Scientist: The target is a bacterial 1,4-alpha-glucan branching enzyme: MSPRTHTTSNHEEIKKWAEERKAKPSKVKGTEQDGTSLLRLDFPGYTGENLETITWNEWFEIFDKNKLALLFQEETSEGKKSNFNKIIRKEH

The starting antibody Fv, numbered sequentially along each chain, is: VH: QVQLVQSGAEVKKPGASVKVSCKASGYNFTKNIANWVRQAPGQGLEWMGEIHPGEGDAYYDEKFQGRVTMTRDTSISTAYMELSRLRSDDTAVYYCARSPLDLPLILDYWGQGTTVTVSS VL: DIQMTQSPSFLSASVGDRVTITCRASQSILVFLAWYQQKPEKAPKRLIYKFNNLLSGVPSRFSGSGSGTEFTLTISSLQPEDFATYYCQQFWVDPATFGQGTKLEIK

Predicted complex (target, then binder):
């Protein structure tokens, strides 16, 4: 793990981190199955045509149901805001 | 057309390090993840980690944490994997493979592989 | 980490046979499983995305099924070019993990 990374399942923390970067809650198109989908965060200028924007309520419903966590980074090695994140299983 | 071309075969002694390169072409290097997967002789595929070339952040499987370093040079669209303190059981073919940033963990294009042999 | 276990590890079959390879996950991966084919001295090639979606150019004799923790790859009528090693891989959560492989040999 990078010493600059953090893990959280807290909705307010995730939403704040994402919105500070103008990211939108998203799912990967074509992965809908049994009320779930692959979750992503869609950042301006980076992610493309395979993502569909959904509401935070929908995003967190899937996120919580599947016991997920966000691994994220505040800053790059150069001290700029980082968009690095991963959707992982919550540890238990 | 998407292409990943890896550096040539290496023979190393136990305790040494190896650095494998993977030059990408035919796609936007910084919008795609470079993964590293190895395969020991007669064995299956083992994911080692990934690097996000835009920011240069790497994420390693627990098994390799502390021995592997993944880097890149965006000016020449090349990813690197360095494995240190080599043991004989690190003998394997090492592959790089691409994942789109918006479809991570999907390994859609693979390099030709680099054979690393660790012997005394 | 999600462990992926394939069965059988080895399968001997003749051209024209129907074969089935099973992949089990240690916890649910819902439907987020891919299948790969690897021929000797070659990199793996992806066959199936999201458990049952064949990639472009993959012959229709290949099919996938399953959900949750159990998935299958079926080849309905083996051809000479199908003798290879097959891997499943989950792409639900990090880190990516593969089954140990199934080597399909000519009888």
């Amino acid at each position: 793990m990078s010493p600059r990374t953090h893990t959280t399942s807290n909705h307010e923390e995730i939403k704040k981190w994402a919105e500070e970067r103008k990211a939108k809650p998203s799912k990967v198109k074509g992965t809908e199955q049994d009320g779930t989908s692959l979750l992503r965060l869609d950042f301006p200028g980076y992610t493309g045509e395979n993502l569909e924007t959904i509401t935070w309520n929908e995003w967190f419903e899937i996120f919580d149901k599947n016991k997920l966590a966000l691994l994220f980074q505040e800053e790059t090695s150069e001290g700029k805001k980082s968009n690095f994140n991963k959707i992982i299983r919550k540890e238990h | 057309q998407v292409q990943l071309v890896q550096s040539g075969a290496e023979v190393k002694k136990p305790g040494a390090s190896v650095k494998v390169s993977c030059k990408a072409s035919g796609y936007n290097f910084t919008k795609n993840i470079a993964n590293w997967v190895r395969q020991a002789p007669g064995q299956g595929l083992e994911w080692m980690g990934e690097i996000h070339p835009g920011e240069g952040d790497a994420y390693y499987d627990e098994k390799f944490q502390g021995r592997v370093t993944m880097t890149r040079d965006t000016s020449i669209s090349t990813a690197y994997m360095e494995l240190s303190r080599l043991r004989s059981d690190d003998t394997a073919v090492y592959y790089c493979a691409r994942s789109p940033l918006d479809l991570p963990l999907i390994l859609d294009y693979w390099g030709q592989g680099t054979t690393v042999t660790v012997s005394s | 980490d999600i462990q992926m276990t394939q069965s059988p590890s080895f399968l001997s079959a003749s051209v024209g046979d129907r074969v089935t390879i099973t992949c089990r996950a240690s916890q649910s991966i819902l439907v987020f499983l891919a299948w790969y084919q690897q021929k000797p001295e070659k990199a793996p090639k992806r066959l199936i995305y999201k458990f049952n979606n064949l990639l472009s150019g993959v012959p229709s004799r290949f099919s996938g099924s399953g959900s949750g923790t159990e998935f299958t790859l079926t080849i309905s009528s083996l051809q000479p070019e199908d003798f290879a090693t097959y891997y499943c891989q989950q792409f639900w959560v990090d880190p990516a993990t593969f089954g140990q492989g199934t080597k399909l040999e000519i009888k």

All structures and binding effects discussed here are computed rather than measured.

The first mutant has light-chain L30W, F91T and D94L. The original residues touch target T36, L38 and K86 respectively, the last through a salt bridge. What happens to affinity?

Colleague: Predicted affinity falls sharply, so the starting design remains our baseline. The mutant cannot be placed reliably on the target. Losing both an aromatic ring and a charge pair may be costly, but no single edit can be blamed.

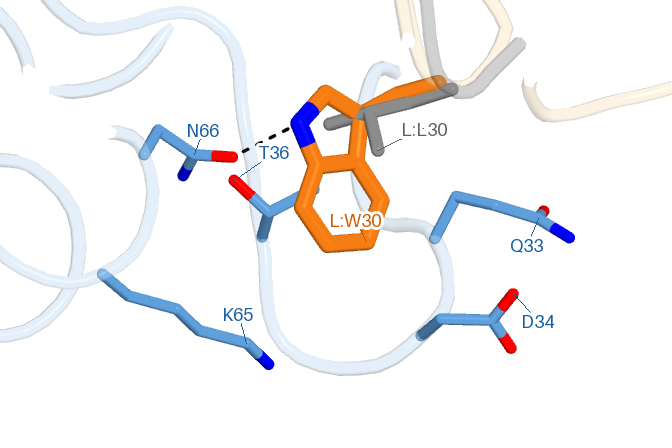
Light-chain L30W near target T36 and N66, with the old side chain gray, the new one orange and target residues blue. Dashes in these pictures mark polar contacts in a single prediction; the text follows the consensus of the predictions, so the two can differ.

Scientist: Next are heavy-chain E50Y and light-chain K50T. The glutamate pairs with target K86, and the lysine hydrogen-bonds to the backbone of target G30. Would this mutant be preferred over the baseline?

Colleague: No, the baseline is predicted to bind better. The new arrangement is uncertain, though tyrosine cannot form the salt bridge and threonine may be too short for the hydrogen bond.

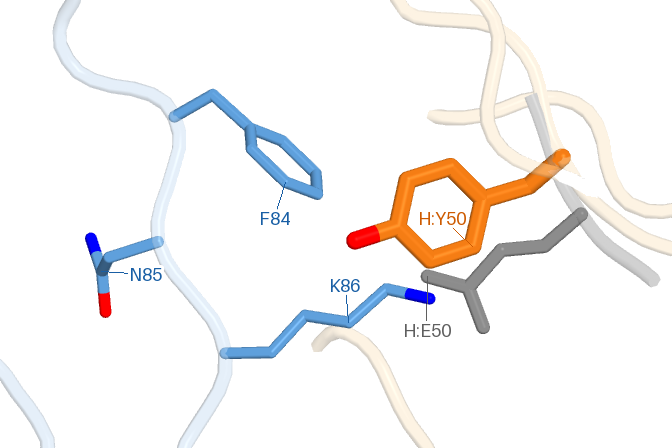
Heavy-chain E50Y near target F84 and K86.

Scientist: Heavy-chain D102 hydrogen-bonds to target N50 and touches L51, while light-chain framework residue Y49 grazes target V28 and T31. If we make D102N and Y49A, do we lose affinity?

Colleague: Yes, modelled affinity falls. Heavy-chain N102 keeps target L51 and makes a backbone hydrogen bond with R40, but lets go of N50. The alanine has no lasting contact. Either loss could matter.

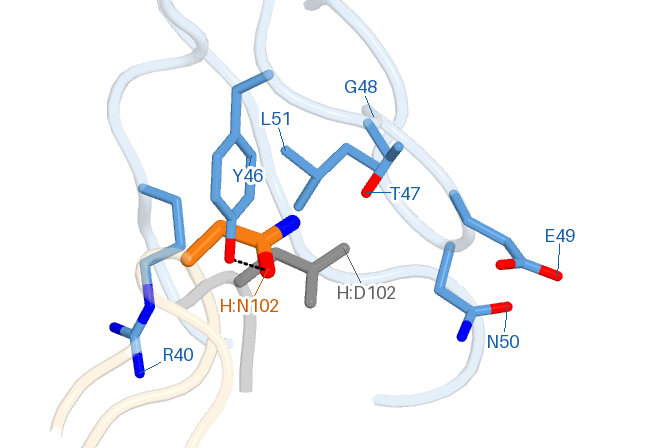
Heavy-chain D102N near target R40, N50 and L51.

Scientist: Heavy-chain P104 rests against target R40, and light-chain W92 against target L38, N66 and L68. Should P104E with W92F be considered a gain-of-binding mutant?

Colleague: No, predicted binding is about level, and neither edit is kept. The glutamate gains a salt bridge to target K86 and a backbone hydrogen bond with R40, while the phenylalanine trades target L38 for R89. Gains and losses may cancel.

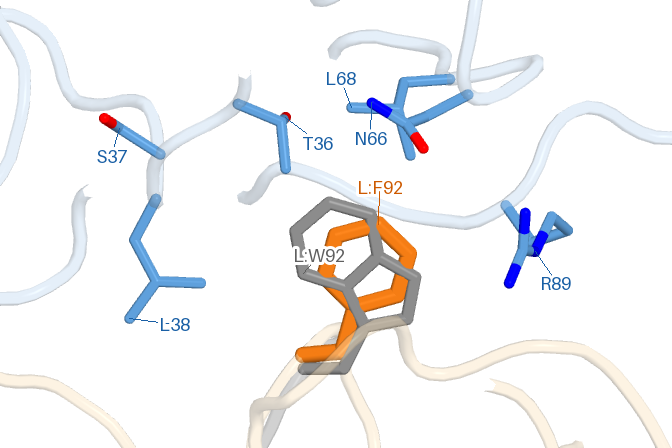
Light-chain W92F near target L38, N66, L68 and R89.

Scientist: Light-chain F32 lies against target T31, S37 and L38, sharing that leucine with light-chain W92. What happens to affinity with F32H and W92L?

Colleague: It is predicted to drop steeply, and no dependable bound structure emerges. Replacing both large hydrophobic rings may leave target L38 poorly covered.

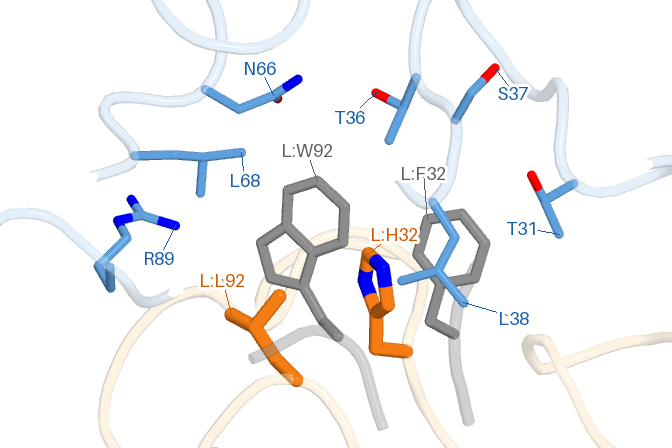
Light-chain F32H and W92L near target T31, L38 and L68.

Scientist: Suppose heavy-chain P104E, beside target R40, comes with light-chain W92K, at the target's L38 and L68 patch. Is that preferable to the baseline?

Colleague: No, the predictions favor the baseline. The glutamate again pairs with target K86, but the new lysine only brushes L38. Since the phenylalanine version holds level, lysine is the likely problem, placing a charge against hydrophobic surface.

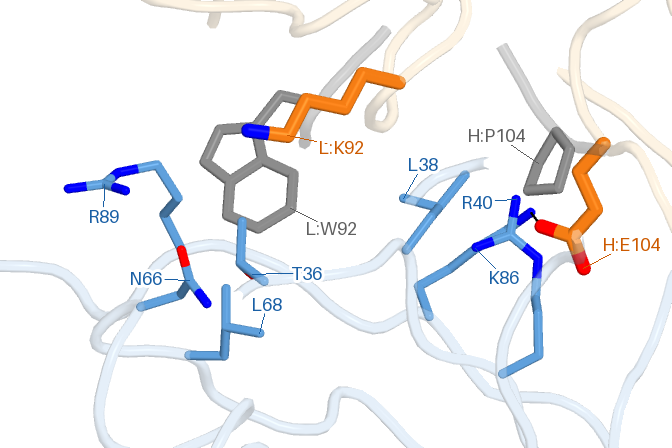
Light-chain W92K and heavy-chain P104E near target L38, R40 and K86.

Scientist: In CDR-H3, heavy-chain D102 contacts target N50 and L51, and heavy-chain P104 contacts target R40. Do D102Y and P104D cost us affinity?

Colleague: No, we are predicted to gain it, and this becomes the baseline. The tyrosine spreads across target V28, Y46, N50 and L51, with a backbone hydrogen bond to R40. The aspartate forms salt bridges with target R40 and K86. Broader packing and complementary charge may both help.

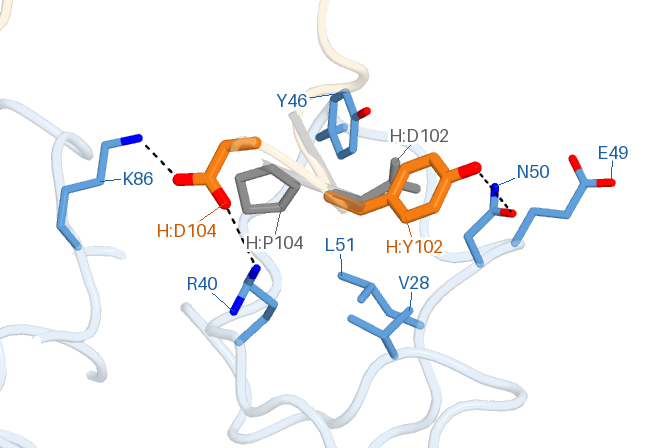
Heavy-chain D102Y and P104D near target V28, R40, Y46 and K86.

Scientist: Now heavy-chain Y102W replaces that tyrosine, and light-chain V93I enlarges a valine touching target I88 and R89. Does this count as a gain of binding?

Colleague: No, computed binding is roughly unchanged, so the baseline stays. Tryptophan adds a hydrogen bond to target N50 but loses Y46, and isoleucine keeps the valine's partners. The extra bulk seems to buy little.

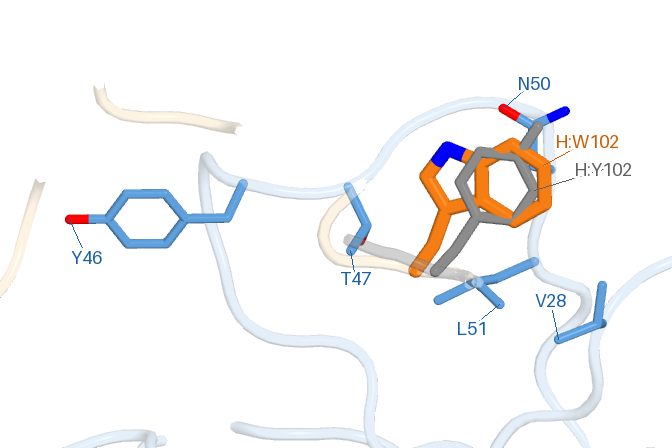
Heavy-chain Y102W near target V28, Y46, N50 and L51.

Scientist: Light-chain V31 touches target Q33, and light-chain W92 still covers target L38, N66 and L68. How does affinity respond to V31I and W92F?

Colleague: It holds about steady in the predictions, and neither edit is adopted. Isoleucine keeps target Q33, while phenylalanine keeps L38 and N66 but loses L68. A smaller aromatic ring again appears tolerable.

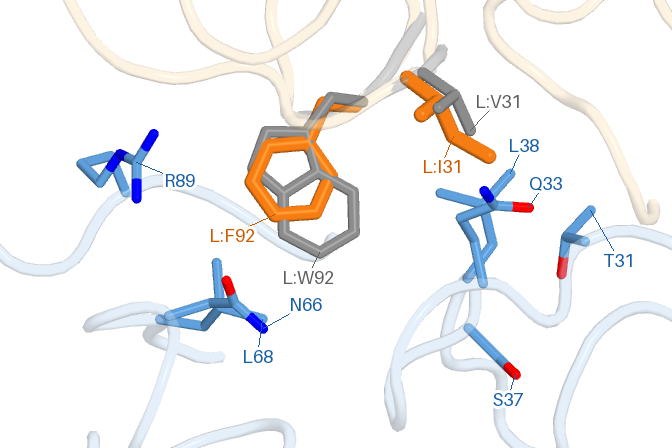
Light-chain V31I and W92F near target Q33, L38 and N66.

Scientist: Heavy-chain E55 hydrogen-bonds to target S82 and the N83 backbone, and heavy-chain Y102 covers target V28, Y46, N50 and L51. Would E55L with Y102R be preferred?

Colleague: No, the baseline is expected to bind far better. Leucine loses those hydrogen bonds and only skims target T76. Arginine gives up target V28 and N50, and its charge may be unwelcome near R40.

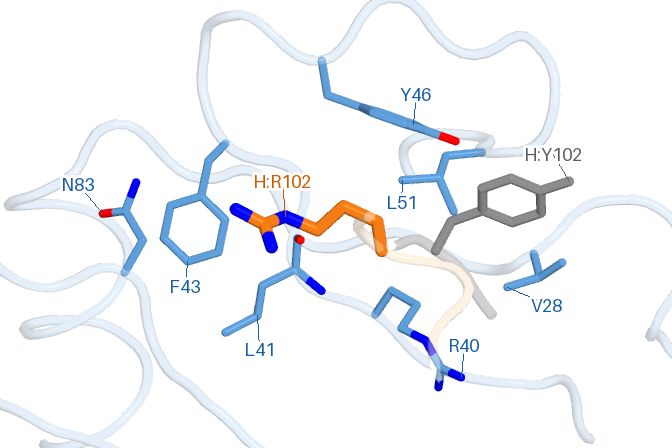
Heavy-chain Y102R near target R40, Y46 and L51.

Scientist: Heavy-chain Y59 leans on target L71, F84 and K86, whereas heavy-chain P100 has no stable partner. If we make Y59T and P100I, do we lose affinity?

Colleague: Yes, predicted affinity falls. Threonine retains only target K86, and isoleucine hardly reaches T47. Heavy-chain Y102 also loses its backbone hydrogen bond with target R40, perhaps because removing the proline reshapes the loop.

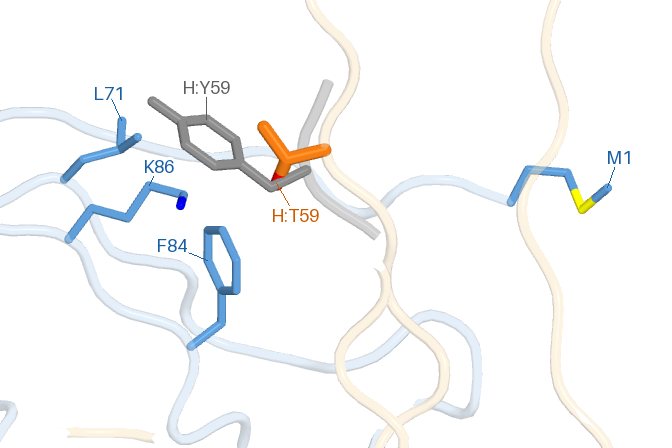
Heavy-chain Y59T near target L71, F84 and K86.

Scientist: Heavy-chain E50D shortens an acid paired with target K86, and light-chain L30T replaces the leucine on target T36. Is this a gain-of-binding mutant?

Colleague: No, it is predicted to lose binding. Both new residues keep those partners, so their own contacts don't explain it. Small shifts elsewhere might, as heavy-chain Y59 leaves target F84 and heavy-chain Y102 leaves target L51.

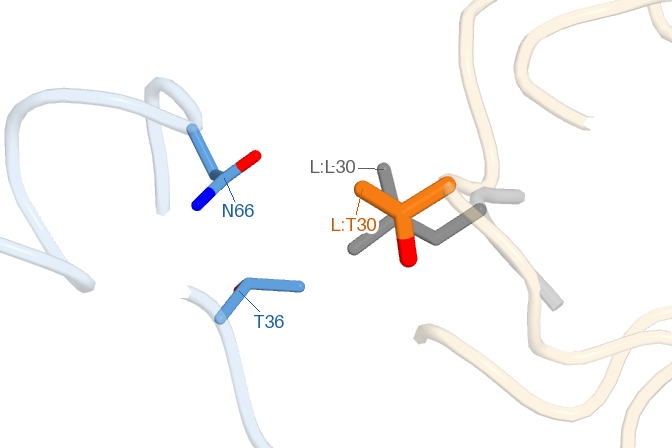
Light-chain L30T near target T36 and N66.

Scientist: Light-chain L30 and F91 sit against target T36 and L38 respectively. What happens to affinity when L30R and F91V are introduced?

Colleague: Computed affinity falls a long way. Arginine keeps target T36 and adds a hydrogen bond to N66, but valine scarcely reaches L38. Heavy-chain E55 and D57 also lose hydrogen bonds, suggesting a wider disturbance.

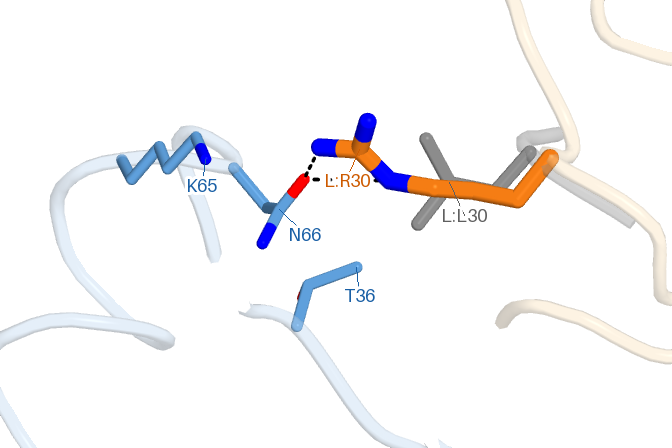
Light-chain L30R near target T36, K65 and N66.

Scientist: Take light-chain F91V with V93M instead, where the old residues touch target L38, and I88 and R89, respectively. Would that beat the baseline?

Colleague: No, the baseline's predicted binding is much stronger. Methionine touches target L68 and R89, valine again nearly loses L38, and light-chain D94 loses its backbone hydrogen bond with target I87. Every mutant lacking light-chain F91 fares very poorly, which suggests its ring matters, although it never changes alone.

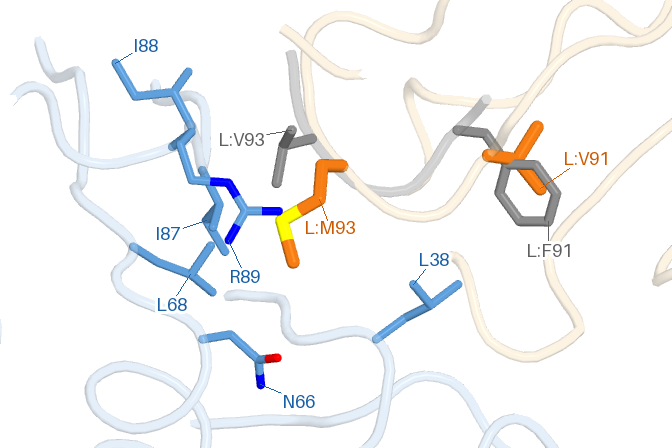
Light-chain F91V and V93M near target L38, L68, I88 and R89.

Scientist: In CDR-L1, light-chain L30 and V31 meet target T36 and Q33 respectively. Do we lose affinity with L30I and V31I?

Colleague: No, modelled affinity rises, and both edits join the baseline. Light-chain I30 reaches target Q33 as well as T36, and light-chain I31 stays on target Q33. Isoleucine's branching may fit this loop better at position 30, though L30I is not isolated.

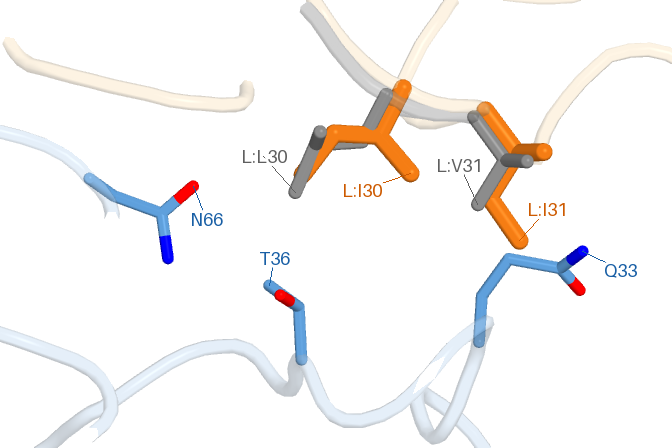
Light-chain L30I and V31I near target Q33 and T36.

Scientist: Heavy-chain E55 hydrogen-bonds to target S82 and N83. Heavy-chain D57 pairs with target R4, hydrogen-bonds to Q73 and touches T76. Light-chain D94 pairs with target K86 and bonds to the I87 backbone. Should E55D, D57E and D94S together be considered a gain of binding?

Colleague: Yes, the mutant is predicted to gain binding, and all three are kept. Heavy-chain D55 only grazes target T76, but the longer heavy-chain E57 rests on it and hydrogen-bonds to the side chain and backbone of target S77. Light-chain S94 loses the salt bridge yet keeps the other contacts. The new hydrogen bonds may offset the lost interactions, though contacts alone don't fully explain the gain.

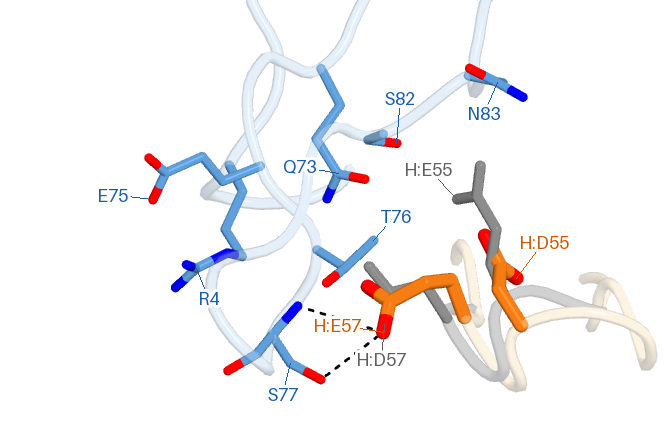
Heavy-chain E55D and D57E near target R4, T76, S77 and S82.

Scientist: Which design is best overall?

Colleague: The one carrying heavy-chain E55D, D57E, D102Y and P104D with light-chain L30I, V31I and D94S. It is predicted to bind far better than the start: VH: QVQLVQSGAEVKKPGASVKVSCKASGYNFTKNIANWVRQAPGQGLEWMGEIHPGDGEAYYDEKFQGRVTMTRDTSISTAYMELSRLRSDDTAVYYCARSPLYLDLILDYWGQGTTVTVSS VL: DIQMTQSPSFLSASVGDRVTITCRASQSIIIFLAWYQQKPEKAPKRLIYKFNNLLSGVPSRFSGSGSGTEFTLTISSLQPEDFATYYCQQFWVSPATFGQGTKLEIK

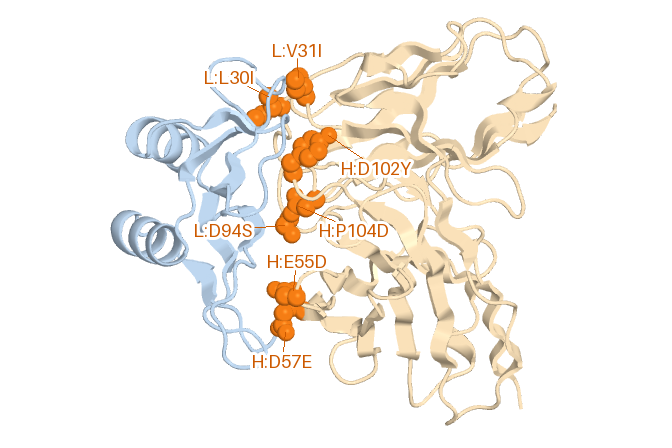
The whole final complex, with the target pale blue, the binder pale orange and changed side chains as orange spheres.

Scientist: What does this target want from a binder?

Colleague: With the caution that the edits come in groups, the predictions favor aromatic rings at light-chain 32, 91 and 92 around target L38, and isoleucines at light-chain 30 and 31 against target Q33 and T36. On the heavy chain, they favor large aromatics at 59 and 102, glutamate at 50 and aspartate at 104 facing the target's basic K86 and R40 patch, and glutamate at 57 reaching target S77. Light-chain 94 appears to need its backbone hydrogen bond more than a charge.

They disfavor mutants that swap those rings for small side chains, replace heavy-chain E50, or put positive charge at heavy-chain 102 or light-chain 30 or 92.